# Tracing side-chain replacements in a nanobody against a Desulfurellales thioesterase

The target is a thioesterase superfamily protein from Desulfurellales.

Target sequence: MAELAYKTKIYYDDTDAGGVVYYANYLKLYERAKQEFFLMKGCNLFRLHYDGIYLIVKEVRANYIKSLRLGEEALVFVDVKKIKKASIELYFQIKVKDELRAEAEILSVAVDTNSRIVKLPDCVSKLLT

Starting nanobody, numbered sequentially along the chain: QVQLQESGGGLVQPGGSLRLSCAASGFSISDDFMYWVRQAPEKGLEWVSTILPGGGSAYYKDSVKGRFTVSRDNAKNTLYLQMNSLKPEDAAQYYCARSKPIIFSGSSFSYRGQGTQVTVSS

Computed backbone of the complex, before any changes:
Amino acid sequence: MAELAYKTKIYYDDTDAGGVVYYANYLKLYERAKQEFFLMKGCNLFRLHYDGIYLIVKEVRANYIKSLRLGEEALVFVDVKKIKKASIELYFQIKVKDELRAEAEILSVAVDTNSRIVKLPDCVSKLLT
Amino acid sequence: QVQLQESGGGLVQPGGSLRLSCAASGFSISDDFMYWVRQAPEKGLEWVSTILPGGGSAYYKDSVKGRFTVSRDNAKNTLYLQMNSLKPEDAAQYYCARSKPIIFSGSSFSYRGQGTQVTVSS
Repeated sequence: MAELAYKTKIYYDDTDAGGVVYYANYLKLYERAKQEFFLMKGCNLFRLHYDGIYLIVKEVRANYIKSLRLGEEALVFVDVKKIKKASIELYFQIKVKDELRAEAEILSVAVDTNSRIVKLPDCVSKLLT
Repeated sequence: QVQLQESGGGLVQPGGSLRLSCAASGFSISDDFMYWVRQAPEKGLEWVSTILPGGGSAYYKDSVKGRFTVSRDNAKNTLYLQMNSLKPEDAAQYYCARSKPIIFSGSSFSYRGQGTQVTVSS
């Protein structure tokens, strides 16, 4: 079940001259939501980073349904789609109120400081339980 | 050629149930995000539910959560929407839709069938 992990107002620096969010800026919203989601679950990705474990985005599959506009409140929901030994796939929705505006599947892989694939940290792998 | 054909609409009383079907041809419904959307008179298309590729995890508009269930039969290449506890607010033309990821522009519900009418007596 998707959980609200991050919310923000859409500000001028998120938008183009027409007052809508550039498609690339959606990735910032997803990334912030990912970090907040893990924090909510007791998994501090910032600390893992300094411990030499990185959760690197490998694939993004995104759909843009309806524009996010200046002044709207964007609500970013996260659900765990799939967990493997070294990878996690998350599903994201961006809503304004109850209206779906965008969604994405993002596959992330755990790597060490030498960019070698490693087992997911336990705090990440336990999220399916 | 790609086609989606919705069926199963009709007239029901408040609290009643309907099961909508969407027969797909020209592509596999398991390969894409699939949607149920609806349109009331003089309104735009409203998102109702998403079912994810591959696995069949599903997500719903809050106002229908717990009442509507989307499912997929890959062998029949058919998408379903079970609608329970129907309310007058649910009356609309219902469409199944697909979306293709497009790097340069937002996707839309442009790939949809002709729809099936759901009418809920007040």

Every structure here is computed, and the effect of each sequence change is inferred from the predicted interface rather than measured.

## Step 1: Y35M/Y59K

Replacing two nanobody tyrosines, Y35M/Y59K, is strongly disfavored by the calculation. In the starting design, Y35 of CDR1 hydrogen-bonds to the target's strand residues N63 and E103. Y59 of CDR2 lies against target A2, D79 and Y91, with a hydrogen bond to D79.

The variant cannot be placed reliably on the target. Methionine lacks the hydroxyl, and lysine, though it might pair with D79, offers no flat ring. Either loss could be responsible, and the starting design remains the parent sequence.

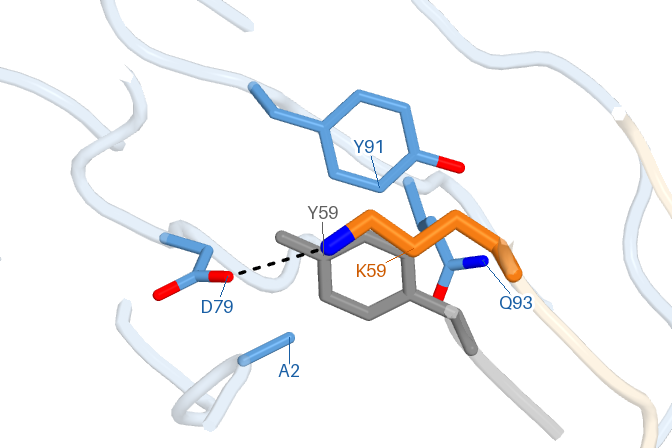
Y59K beside target A2, D79, Y91 and Q93, with the old side chain in gray, the new one in orange and target residues in blue. Throughout, dashed lines are the polar contacts of just the one model drawn; a bond that most other predictions lack is treated as absent in the text.

## Step 2: L52F/P53E/I103F

Predicted affinity falls sharply with L52F/P53E/I103F. In CDR2 of the parent sequence, L52 rests against target K81 and Y91, while P53 grazes R61, K81 and E105. The nanobody's I103, in CDR3, has no consistent partner.

No dependable binding mode emerges, and the replacements are dropped. Phenylalanine may be too bulky at 52, while glutamate at 53 removes proline's backbone restraint and could bring a like charge toward target E105.

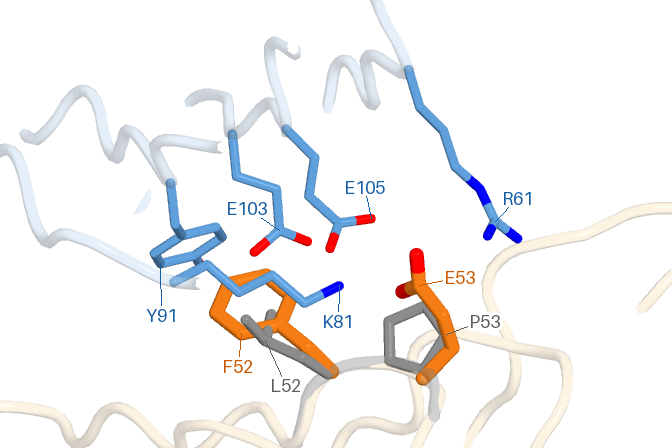
L52F/P53E overlaid on the parent's pose, with target R61, K81, Y91, E103 and E105.

## Step 3: P101Q/G106F

The CDR3 pair P101Q/G106F is computed to be very unfavorable. Neither original residue touches the target consistently, and the variant's placement is uncertain, so contacts do not explain the result. Proline restricts the backbone and glycine permits turns that other residues make poorly, so an altered loop shape is one plausible cause. The parent sequence stands.

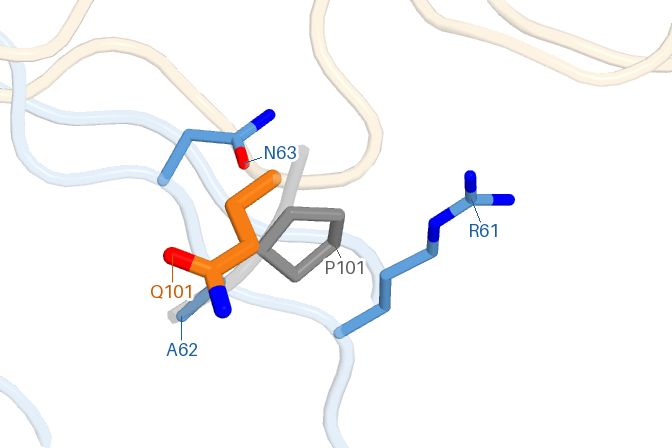
P101Q superimposed on the parent's pose near target R61, A62 and N63.

## Step 4: D31T/Y59S

D31T/Y59S is expected to reduce affinity greatly and is not kept. The nanobody's D31, in CDR1, has a backbone hydrogen bond with target R61, which threonine could in principle preserve. Serine at 59 keeps a hydroxyl but is much too short to cover target A2, D79 and Y91 as tyrosine does. That makes Y59S the likelier culprit, although the variant gives no trustworthy complex in which to check.

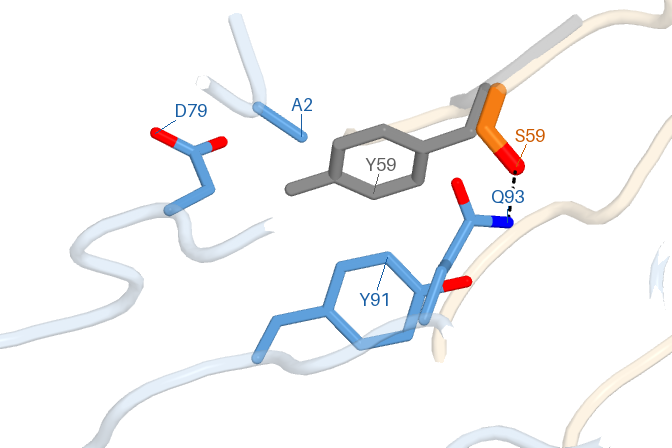
Y59S with target A2, D79, Y91 and Q93.

## Step 5: D31E/T50Y/S107A

The calculation heavily disfavors D31E/T50Y/S107A. Besides the backbone bond from D31 to target R61, the original contacts are light: T50 of CDR2 skims target Y91, Q93, L100 and E103, and S107 of CDR3 brushes target I65.

The variant finds no well-defined position. A threonine already within reach of several strand residues may leave too little room for a tyrosine, but the other replacements could contribute. All three are discarded.

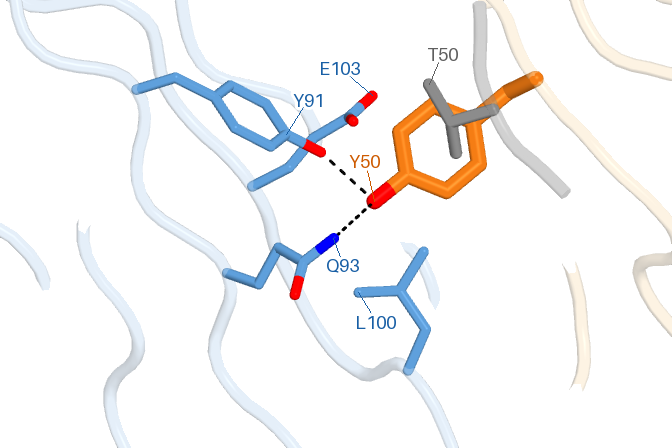
T50Y among target Y91, Q93, L100 and E103.

## Step 6: D32E/L52G

With D32E/L52G, predicted affinity falls, and the parent sequence is retained. D32 of CDR1 forms a salt bridge with target R61, and glutamate keeps that charge on a longer arm. Glycine at 52 deletes the side chain that meets target K81 and Y91.

The new contacts cannot be assigned with confidence. Together with step 2, the result suggests that leucine is a suitable size at 52, though neither step tests it alone.

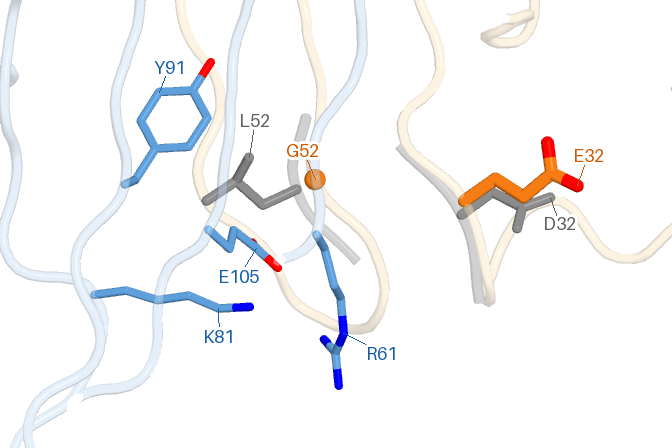
D32E/L52G with target R61, K81, Y91 and E105.

## Step 7: Y35H/P101Q

A large fall in predicted affinity follows Y35H/P101Q, so neither replacement is adopted. Histidine is aromatic and can hydrogen-bond, but it may not reach target N63 and E103 as the longer Y35 does. The model offers no reliable arrangement to confirm this. P101Q, at a CDR3 position with no steady partner, was also part of step 3 and could be costly in itself.

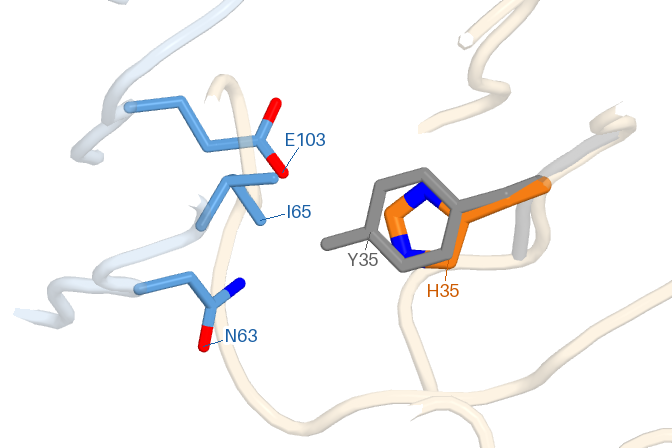
Y35H laid over the parent's pose, with target N63, I65 and E103.

## Step 8: S99L

The single replacement S99L is favored by the calculation. Serine at this CDR3 position only just reaches target N63, whereas leucine sits against both N63 and the nearby loop residue I65. Elsewhere, the nanobody's framework residue D62 gains a salt bridge with target K95.

Here the gain belongs to one replacement. The likely reason is that leucine fills space that serine leaves open and gives I65 a nonpolar partner. L99 enters the parent sequence.

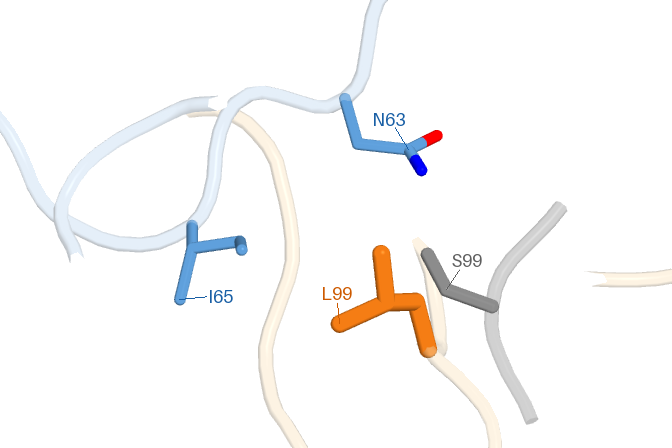
S99L next to target N63 and I65.

## Step 9: Y35L/L99H

Y35L/L99H is computed to be far less favorable than the new parent sequence. Both nanobody positions face the same patch, with Y35 hydrogen-bonded to target N63 and E103 and L99 lying against N63 and I65.

Leucine at 35 cannot make those hydrogen bonds, and histidine at 99 is probably a poorer match for isoleucine. The variant has no convincing docked position, and Y35 and L99 stay.

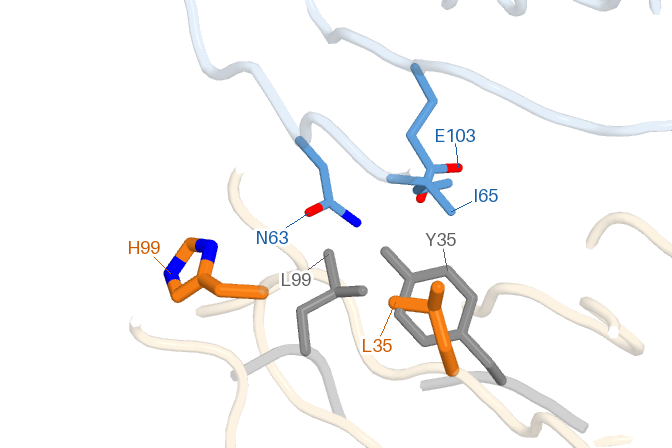
Y35L/L99H with target N63, I65 and E103.

## Step 10: A58T/F109Y

A58T/F109Y is expected to enhance affinity, and both replacements are carried forward. Position 58 in CDR2 makes no consistent target contact as either alanine or threonine. In CDR3, Y109 leans on target I65 just as F109 did.

The contacts therefore do not account for the gain. Threonine may support the local backbone, or the added hydroxyl may suit a partly exposed ring, but the two effects cannot be separated.

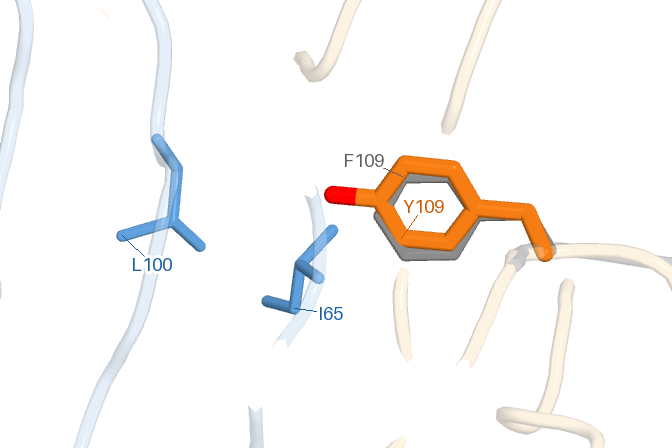
F109Y near target I65 and L100.

## Step 11: D32K/I102G/I103V

Predicted affinity rises with D32K/I102G/I103V, which becomes the parent sequence. The salt bridge from nanobody D32 to target R61 disappears, and K32 finds no lasting partner. In CDR3, position 102 still has no steady contact, while V103 now lightly touches target Y64.

More happens at unchanged nanobody residues. F104 settles against target Y64, Y35 against I65 and F33 against N63, while S107 gives up its hydrogen bonds to the Y64 backbone. The smaller residues at 102 and 103 may let CDR3 rearrange, though no single replacement can be credited. The salt bridge is evidently dispensable in this combination.

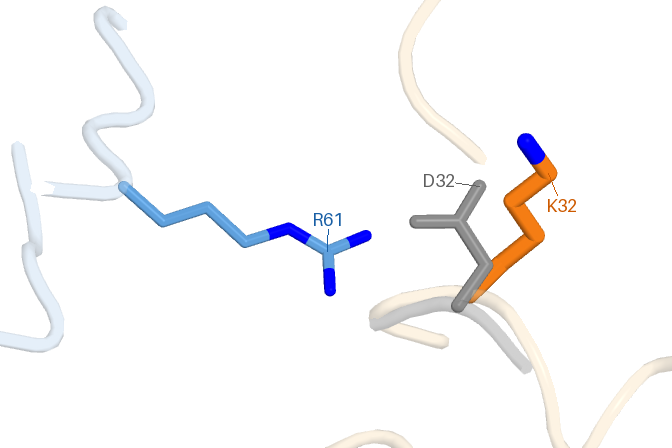
D32K and target R61.

## Step 12: F33Q/Y59M

F33Q/Y59M is strongly disfavored in the calculation and is set aside. F33 of CDR1 spreads across target R61, N63, E103 and E105. Y59 by now covers target Q93 as well as A2, D79 and Y91, and still hydrogen-bonds to D79.

Without the two rings, the nanobody has no clear placement. These target surfaces are largely polar, but the carbon portions of their side chains may support a rigid ring better than a flexible glutamine or methionine.

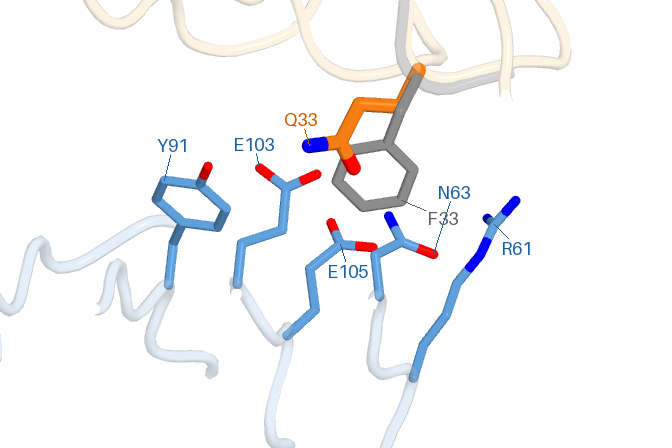
F33Q overlaid on the parent's pose, with target R61, N63, Y91, E103 and E105.

## Step 13: L52H/Y59N

For the CDR2 pair L52H/Y59N, predicted affinity drops steeply. This time the new contacts can be read. H52 keeps leucine's contact with target Y91 and now meets K81 through a hydrogen bond. N59 still touches target Y91 and Q93 but loses A2 and D79, including the hydrogen bond. The nanobody's F33 also slips away from target N63.

The new hydrogen bond apparently does not make up for the lost coverage and the lost bond to D79. The parent sequence is unchanged.

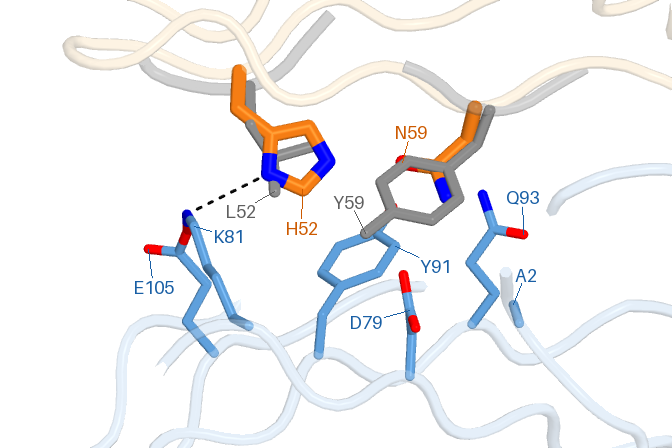
L52H/Y59N with target A2, D79, K81, Y91, Q93 and E105.

## Step 14: Y35K/Y59V

Y35K/Y59V is expected to reduce affinity by a wide margin, and the parent sequence keeps both tyrosines. Lysine at 35 could in principle pair with target E103, but it is unlikely to reproduce both tyrosine's hydrogen bonds to N63 and E103 and its contact with I65. Valine at 59 is short and has no hydroxyl for target D79. These are chemical inferences, since the variant's binding mode is unresolved.

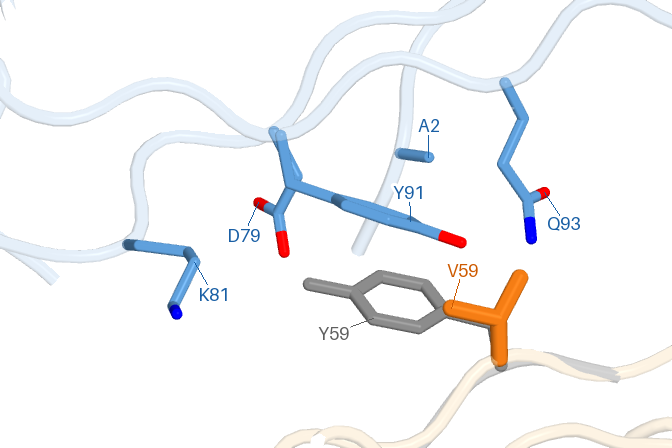
Y59V superimposed on the parent's pose, with target A2, D79, K81, Y91 and Q93.

## Step 15: Y109V

On its own, Y109V is computed to be unfavorable and is not retained. The CDR3 tyrosine lies against target I65, whereas valine makes no consistent target contact. Phenylalanine also reached I65, so the position seems to need the reach of a ring, and nonpolar character alone is not enough.

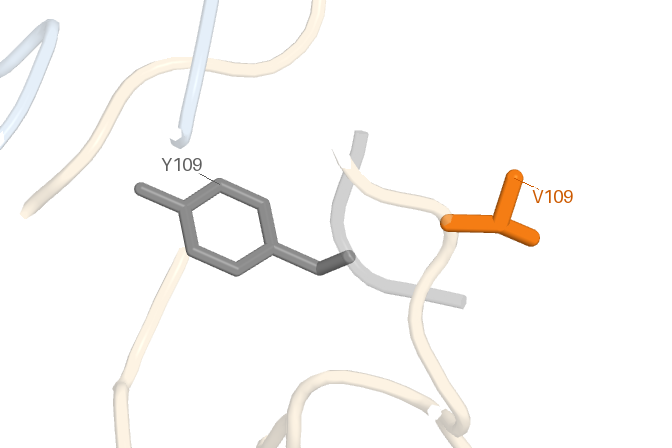
Y109V with the parent nanobody laid onto the variant's pose, where no target residue is close enough to be drawn.

## The final design

The best design is the one from step 11, carrying D32K/A58T/S99L/I102G/I103V/F109Y. The calculation favors it greatly over the start and models its interface with confidence.

Final sequence: QVQLQESGGGLVQPGGSLRLSCAASGFSISDKFMYWVRQAPEKGLEWVSTILPGGGSTYYKDSVKGRFTVSRDNAKNTLYLQMNSLKPEDAAQYYCARLKPGVFSGSSYSYRGQGTQVTVSS

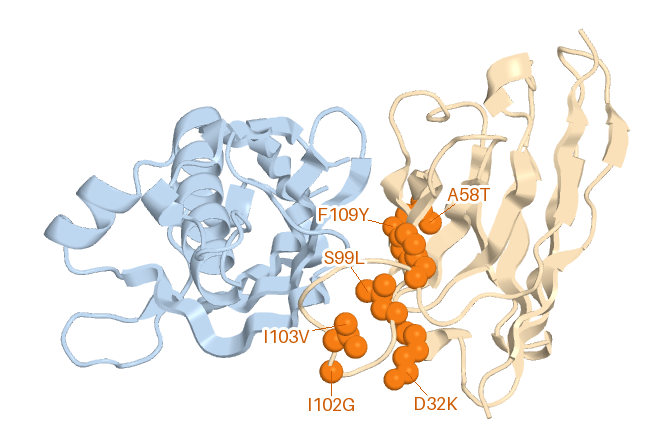
The whole final complex, with the target in pale blue, the nanobody in pale orange and side chains that differ from the start as orange spheres.

## What this target wants from a binder

The predictions favor aromatic rings laid across the target's largely polar strands. In the nanobody, F33 covers target R61, N63, E103 and E105, Y35 hydrogen-bonds to N63 and E103, and Y59 combines broad contact around Y91 with a hydrogen bond to D79. A medium-sized nonpolar residue, L52, appears to suit target K81 and Y91.

In CDR3, they favor side chains long enough to reach target I65: leucine at 99 and an aromatic ring at 109, the only preferences tested by single replacements. Nanobody F104 extends the interface to target Y64 and the helical Y23. The framework also takes part, with W47 against target K95 and L100 and K61, D62 and S63 engaging D98, although these positions were never varied.

The predictions argue against trading the rings at 33, 35 and 59 for smaller or more flexible residues, even where a charge pair looks possible. Every variant that did so was strongly disfavored, though always with two replacements at once. Bulk at 50 and the loss of L52, P53, P101 or G106 deserve similar caution, again on evidence from combined changes. By contrast, the salt bridge to target R61 need not be preserved, at least when positions 102 and 103 become smaller and F104 rests on the target.